Interviewer: The target is a DUF732 domain-containing protein from Mycolicibacterium: MFDRRRVVSKIGVTLGAIALGTAASLAQAAPAAADNEQFLHGLEERYAFMTPQQLLAAGHKACAVVNTGVPAADASDVIDHQWGLSPSVAMDIVTSAITNLDC

The starting binder is a nanobody, numbered sequentially along its chain: EVQLVESGGGVVQPGGSLRLSCAASGSIDDILLMAWYRQAPGKQRELVALITARGRIRSADSVKGRFTISRVNAKDTVYLQMNSLRPEDTALYYCYMFAKVDGDSGQYWGQGTLVTVSS

Predicted starting complex, target first:
């Protein structure tokens, strides 16, 4: 016997979040597509050996590390190691992530 | 599921030493960064020391020369050797790992181990 109330409950909560405008302002004040476009700007051309999806994945992992308080240089070492990039490519990704992604 | 288990906290007199340990339980593909953070009462959590997969070590200026982070590659274990302890080192110390698990990298935090330095 599965719980149908959980589905209805979650729909009601979602409506409340949308109707209060706080979710709308947060969701739309941080339009991920615009941030991603700014992050990718220039990186796609310089590092065509990576897809935009690969660049974004690296950027978000860099943000996760930096958001704990790890300095950018050490976050760069994590990115370098994980993707086998040169130090300059890794630092460029980290710098762009700090500047353009919400980290 | 990966869990971090901390140990080695306790009460010690100024000038004393403690060694904190953190071991990961579960299967980890690769550990990309290990670190120790601390949070004193009424203060924000701060980075104490880190070690990257390539072996780069960084320590906060306040602990430089007194605290040493190290790791044991075969055990997924990180240590913090704490020497010349001062009352201002009193804090809850957290283990942190950024690690690849099942093909995806993510963050893992321990629950914290308390270090008290008092005369």
């Amino acid at each position: 016997m599965f719980d149908r109330r959980r589905v209805v409950s979650k729909i009601g909560v979602t409506l409340g979040a949308i109707a209060l405008g706080t979710a709308a302002s947060l969701a739309q004040a941080a339009p991920a597509a615009a941030d991603n476009e700014q992050f990718l700007h220039g990186l796609e051309e310089r590092y065509a050996f990576m897809t935009p999806q690969q660049l974004l994945a690296a950027g978000h992992k860099a943000c996760a590390v930096v958001n704990t308080g790890v300095p950018a240089a050490d976050a760069s070492d994590v990115i370098d190691h994980q993707w086998g990039l040169s130090p300059s490519v890794a630092m460029d990704i980290v710098t762009s992530a700090i500047t353009n992604l919400d980290c | 599921e990966v869990q971090l288990v901390e140990s080695g906290g306790g009460v010690v007199q100024p000038g004393g030493s403690l060694r904190l340990s953190c071991a990961a339980s579960g299967s980890i593909d690769d550990i990309l960064l290990m670190a120790w953070y601390r949070q004193a009462p009424g203060k924000q959590r701060e980075l104490v020391a880190l070690i990257t997969a390539r072996g780069r070590i960084r320590s906060a200026d306040s602990v430089k020369g007194r605290f040493t982070i190290s790791r044991v590659n075969a055990k997924d274990t990180v240590y913090l050797q704490m020497n010349s302890l001062r009352p201002e080192d009193t804090a809850l110390y957290y283990c942190y790992m950024f690690a690849k698990v099942d093909g995806d990298s993510g963050q893992y935090w321990g629950q914290g181990t308390l270090v008290t330095v008092s005369s």

How does it sit?

Designer: It has no reliable placement on the target. Every structure and outcome here comes from prediction, with no binding measurements behind it.

Interviewer: Is the p.Leu50Glu mutant, in CDR2, a weaker or stronger partner?

Designer: Weaker, the prediction suggests. Leucine gives way to an acid, but neither version settles into position, so contacts cannot explain it.

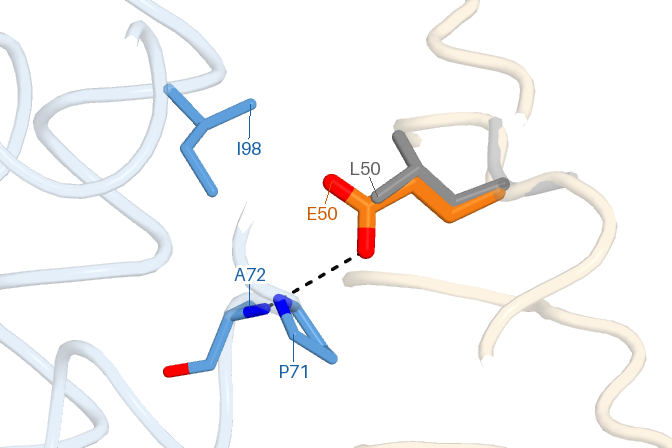
Binder edit p.Leu50Glu near target Pro71, Ala72 and Ile98, with the old side chain gray, the new one orange and target residues blue. These views use one predicted model apiece and draw its polar contacts as dashes; some don't hold up in repeat predictions, and the text doesn't count them.

Interviewer: My colleague thinks p.Phe98Arg, in CDR3, binds more poorly than the baseline. Is that so?

Designer: Yes, the prediction agrees. A positive charge replaces an aromatic ring, and the placement stays uncertain.

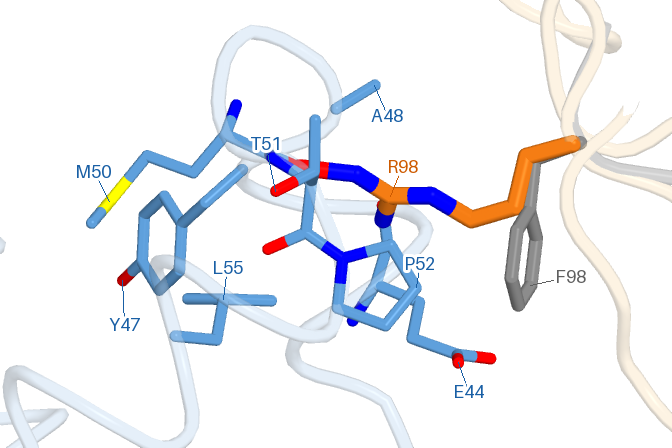
Edit p.Phe98Arg near target Glu44, Tyr47 and Met50.

Interviewer: Does p.Leu32Gln/p.Leu50Tyr/p.Arg54Asn compromise recognition?

Designer: Yes, predicted recognition suffers. CDR1 and CDR2 lose leucines and a charge together, and without a dependable pose I cannot separate the effects.

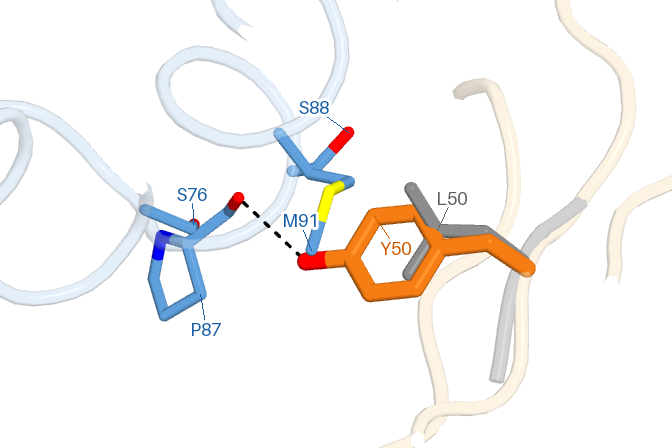
Edit p.Leu50Tyr near target Ser76, Pro87, Ser88 and Met91.

Interviewer: Is p.Phe98Lys weaker or stronger?

Designer: Weaker, as modelled, and still unplaced. With arginine also faring worse, I infer that this position prefers a ring to a positive charge.

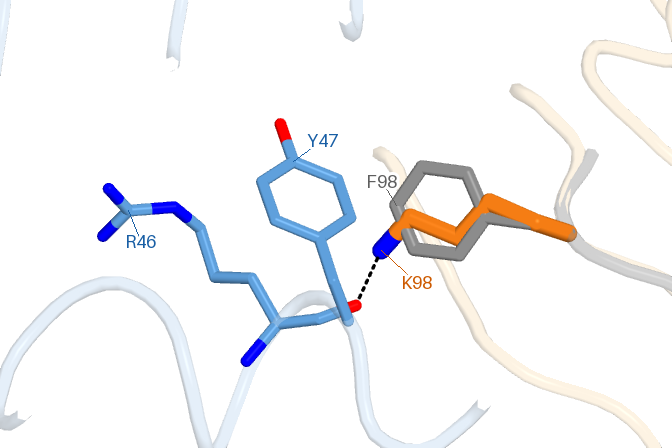
Edit p.Phe98Lys near target Arg46 and Tyr47.

Interviewer: Would my colleague be right that p.Asp30Thr/p.Phe98Tyr/p.Lys100Ile binds more poorly?

Designer: No, it is predicted to bind far more strongly, and becomes the baseline. A defined pose appears on a helical face of the target. Binder Tyr98 rests against target Val65, Val78 and Gln82, and hydrogen-bonds to that glutamine. Tyrosine plausibly suits this spot by offering a ring to the valines and a hydroxyl to a polar neighbor. Binder Ile100 only grazes Gln82, and Thr30, in CDR1, makes no lasting contact. The edits arrive together, so none takes sole credit.

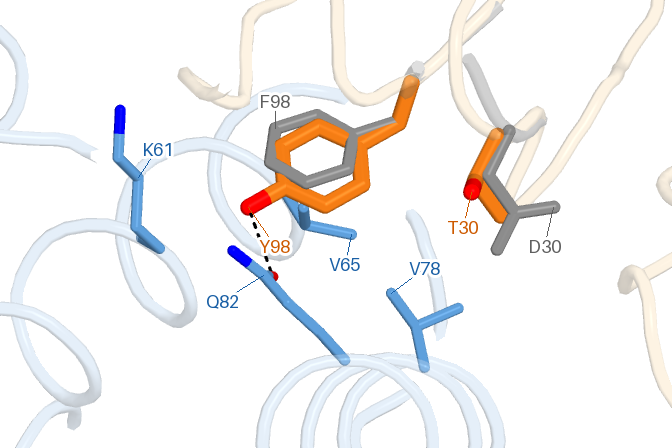
Edits p.Phe98Tyr and p.Asp30Thr, with target Lys61, Val65, Val78 and Gln82.

Interviewer: Does p.Leu33Tyr, in CDR1, compromise recognition?

Designer: Yes, in the prediction. Binder Leu33 lies against target Val70 and Val78. The tyrosine instead hydrogen-bonds to the backbone of target Ala72 and leans on Ala72 and Ile98, with the nanobody in a different pose. The larger ring probably does not fit where leucine does.

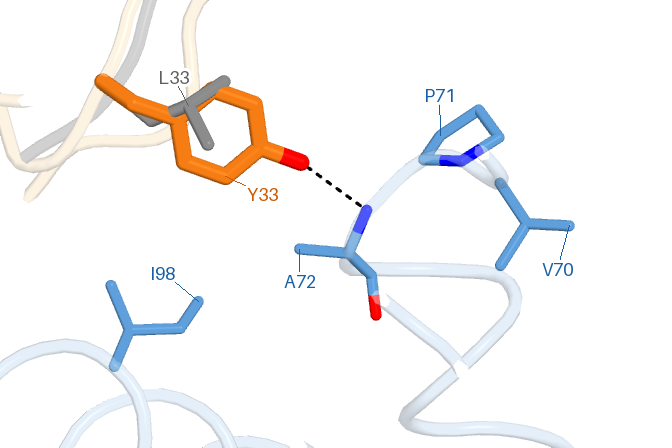
Edit p.Leu33Tyr with target Val70, Pro71, Ala72 and Ile98.

Interviewer: Is p.Arg54Lys/p.Arg58Asn/p.Gln107Asp a weaker or stronger partner?

Designer: Weaker, by prediction. In CDR2, binder Arg54 lies along target Asp77, Asp80 and His81, forming a salt bridge with Asp80; lysine keeps that bridge and adds one to Asp77. Binder Arg58 trades its salt bridge with target Asp74 for asparagine's hydrogen bond. In CDR3, Gln107 rests on target Ala64, whereas aspartate merely brushes Thr68. Those losses may outweigh the new bridge, but no edit is isolated.

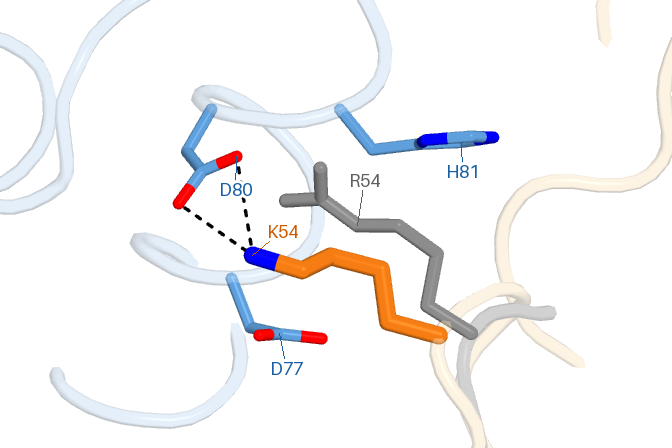
Edit p.Arg54Lys with target Asp77, Asp80 and His81.

Interviewer: My colleague expects p.Gln107Arg to bind more poorly. Your opinion?

Designer: Your colleague is right: predicted binding is far poorer. The glutamine's contact with target Ala64 gives way to no trustworthy pose at all. That small nonpolar surface may suit a neutral neighbor better than either charge, which would fit the aspartate mutant too.

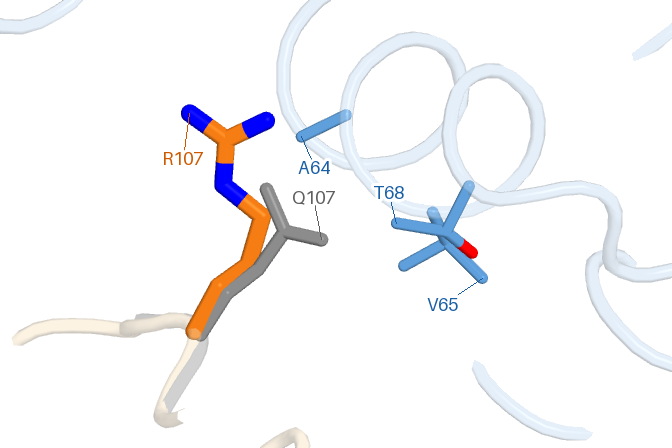
Edit p.Gln107Arg overlaid on the baseline pose, with target Ala64, Val65 and Thr68.

Interviewer: Does p.Ser105Lys, also in CDR3, compromise recognition?

Designer: Yes, severely, as computed. Binder Ser105 hydrogen-bonds to target Lys61 and Gln82, with a backbone bond to Lys61 as well. With lysine, the placement becomes unreliable. Losing the hydroxyl and putting a long positive side chain beside another lysine are likely reasons.

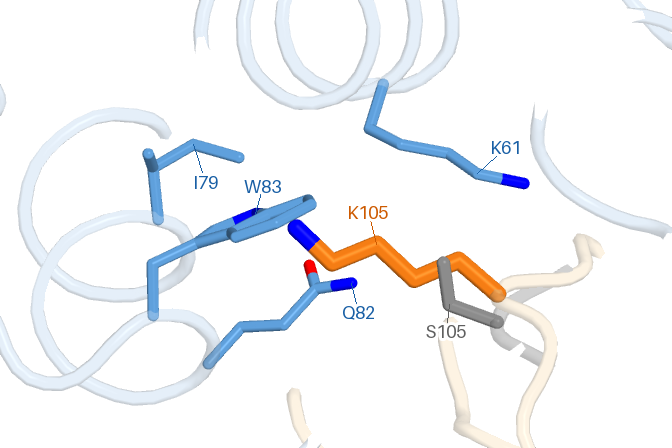
Edit p.Ser105Lys overlaid on the baseline pose, with target Lys61, Ile79, Gln82 and Trp83.

Interviewer: Is p.Leu33Lys/p.Arg56His/p.Ile100Arg weaker or stronger?

Designer: Far weaker, the prediction says, with no settled pose. Binder position 33 brings a charge to target Val70 and Val78. CDR2 loses Arg56, which bridges to target Asp74 and rests on Asp77; histidine is shorter and mostly neutral. Position 100, at the edge of target Gln82, turns positive again. Any of these could contribute.

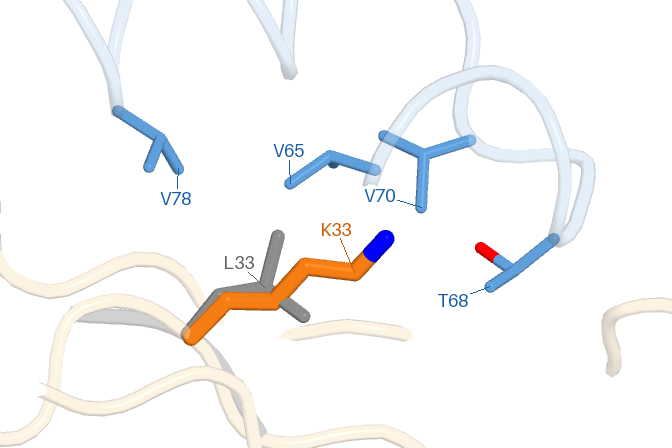
Edit p.Leu33Lys overlaid on the baseline pose, with target Val65, Thr68, Val70 and Val78.

Interviewer: Is it true, as my colleague thinks, that p.Arg54Tyr/p.Arg56Tyr/p.Tyr98Arg binds more poorly?

Designer: Yes, far more poorly in the prediction, and the pose is lost. Tyrosines cannot replace the arginines' salt bridges to target Asp80 and Asp74, while arginine replaces the ring lying on target Val65 and Val78. Both regions seem mismatched, though I cannot divide the blame.

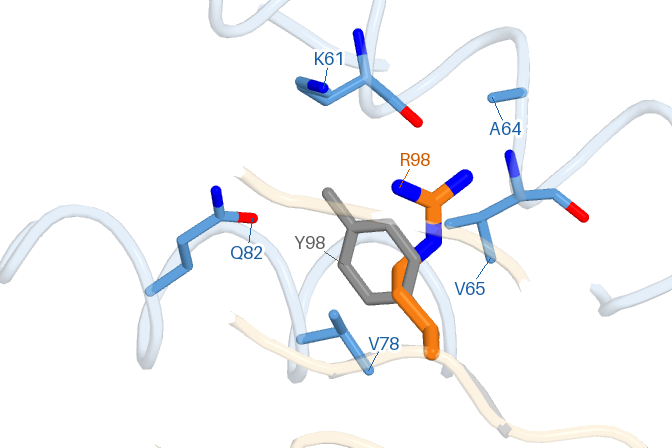
Edit p.Tyr98Arg overlaid on the baseline pose, with target Lys61, Val65, Val78 and Gln82.

Interviewer: Does p.Arg54Asn alone compromise recognition?

Designer: Yes, predicted recognition falls sharply. Asparagine still touches target Asp77 and His81, and hydrogen-bonds to both, but the contact and salt bridge with Asp80 disappear. I infer that this acidic stretch wants reach and positive charge, which extra hydrogen bonds do not replace.

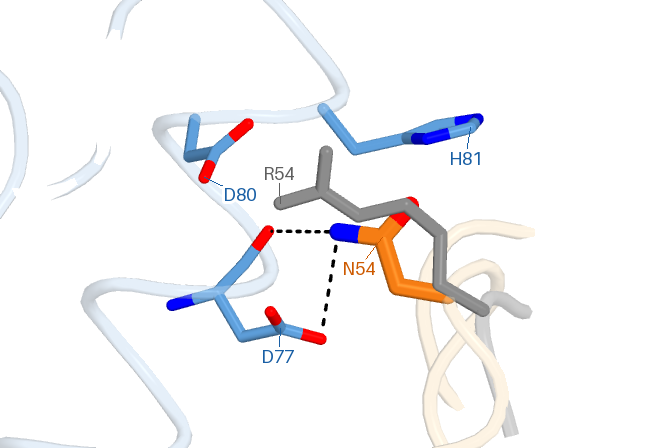
Edit p.Arg54Asn with target Asp77, Asp80 and His81.

Interviewer: Is p.Gly103Ser, in CDR3, a weaker or stronger partner?

Designer: Stronger, as predicted, so it joins the baseline. Neither glycine nor serine holds a consistent contact with the target, which leaves the gain unexplained. Serine might restrain the loop, but that is conjecture.

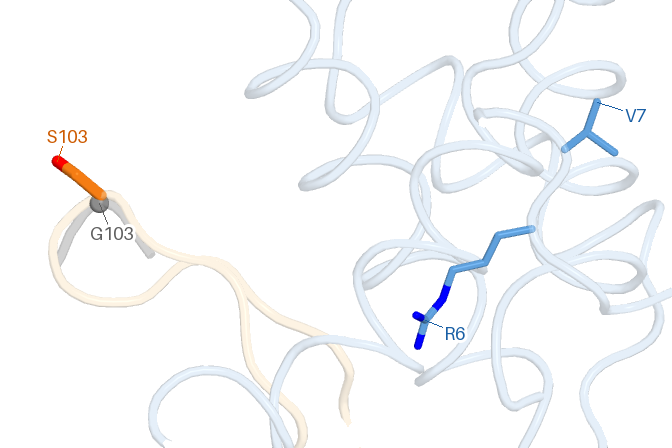
Edit p.Gly103Ser with target Arg6 and Val7.

Interviewer: My colleague suspects that the reversal p.Thr30Asp binds more poorly. Do you agree?

Designer: Yes, predicted binding is far poorer. Threonine has no persistent contact, and aspartate only skims target His81, yet the interface shifts. Binder Tyr98 loses its packing and hydrogen bond with target Gln82 and meets Lys61 instead. Binder Arg56 leaves target Asp77, while binder Thr52 and Ala53 settle against Asp77 and His81, respectively. Perhaps a negative charge is unwelcome near this acidic helix. The result suggests that p.Asp30Thr contributes to the earlier combined gain.

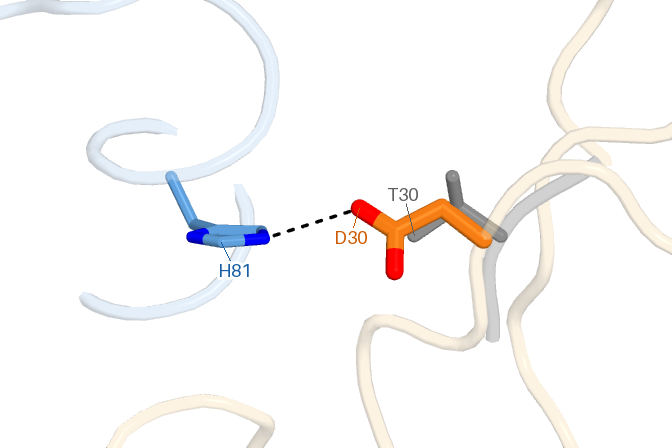
Edit p.Thr30Asp with target His81.

Interviewer: Does p.Leu50Val/p.Arg58Lys/p.Tyr98Lys compromise recognition?

Designer: Yes, heavily, in the model, leaving no credible placement. Binder Leu50 lies on target Val70 and Asp74, and valine is shorter. Binder Arg58 rests on target Pro71 and bridges to Asp74; lysine keeps the charge but lacks the flat tip. Losing Tyr98 removes the ring from the target's valines. That fits the other positive residues at 98, without proving it responsible.

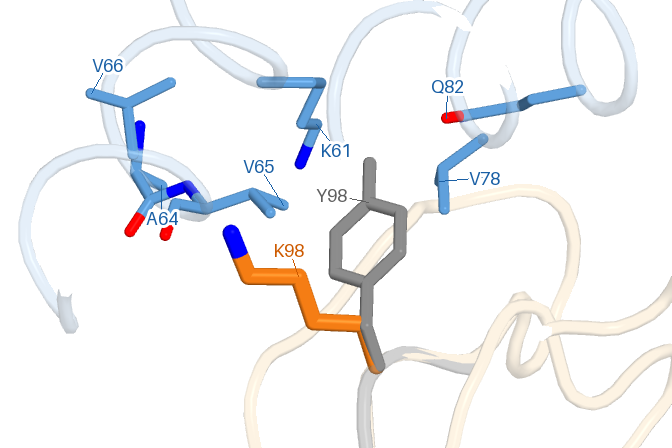
Edit p.Tyr98Lys overlaid on the baseline pose, with target Lys61, Val65, Val78 and Gln82.

Interviewer: Is p.Ala53Gly, in CDR2, weaker or stronger?

Designer: Stronger, the prediction indicates, and it is carried forward. Both residues only just reach target His81. Binder Thr52 gains packing against target Asp77, while binder Arg54 loses it, and binder Leu32 and Leu33 lose contact with target Val78 and Val70, respectively. Glycine may let the loop settle differently, but these mixed changes do not clearly explain the gain.

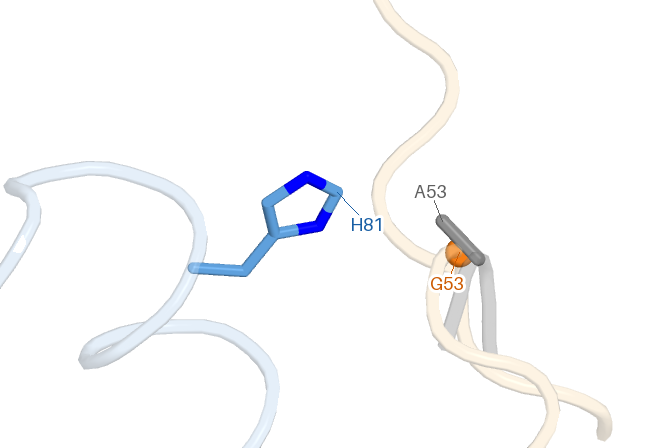
Edit p.Ala53Gly with target His81.

Interviewer: Which design is best overall?

Designer: The one carrying p.Asp30Thr/p.Ala53Gly/p.Phe98Tyr/p.Lys100Ile/p.Gly103Ser, predicted to be far better than the start, with a confident interface: EVQLVESGGGVVQPGGSLRLSCAASGSIDTILLMAWYRQAPGKQRELVALITGRGRIRSADSVKGRFTISRVNAKDTVYLQMNSLRPEDTALYYCYMYAIVDSDSGQYWGQGTLVTVSS

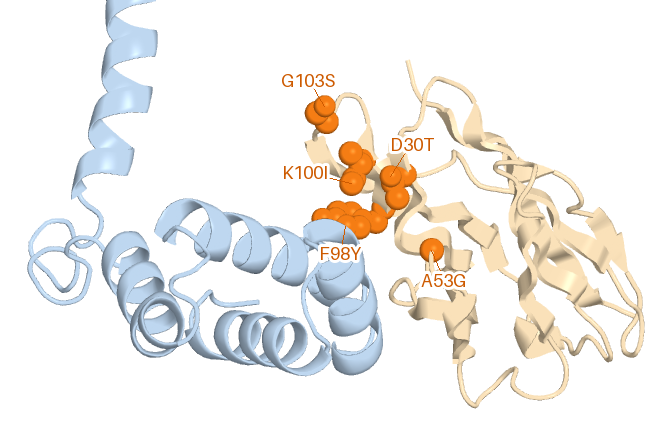
The whole final complex, with the target pale blue, the binder pale orange and side chains that differ from the start as orange spheres.

Interviewer: What does this target want from a binder?

Designer: The predictions favor positive side chains facing its aspartates: binder Arg54 for target Asp80, and Arg56 and Arg58 for Asp74, with binder Thr52 hydrogen-bonding to Asp77. Its valines favor nonpolar surfaces: binder Tyr98 on Val65 and Val78, Leu33 on Val78, and Leu50 on Val70.

Around target Lys61 and Gln82, the modelled interface uses binder Asp104 for a salt bridge to the lysine and small, polar Ser105 for hydrogen bonds. Neutral binder Gln107 covers target Ala64. Binder Leu32 meets target His81 and Gln82, and Tyr37, Tyr96 and Trp109 surround target Thr68, though none of these is edited alone.

The predictions also favor Thr30, Gly53 and Ser103 in the binder, despite little direct contact. They argue against an acid at 30, a bulky ring at 33, losing the long positive side chain at 54, and positive charge at 98, 105 or 107.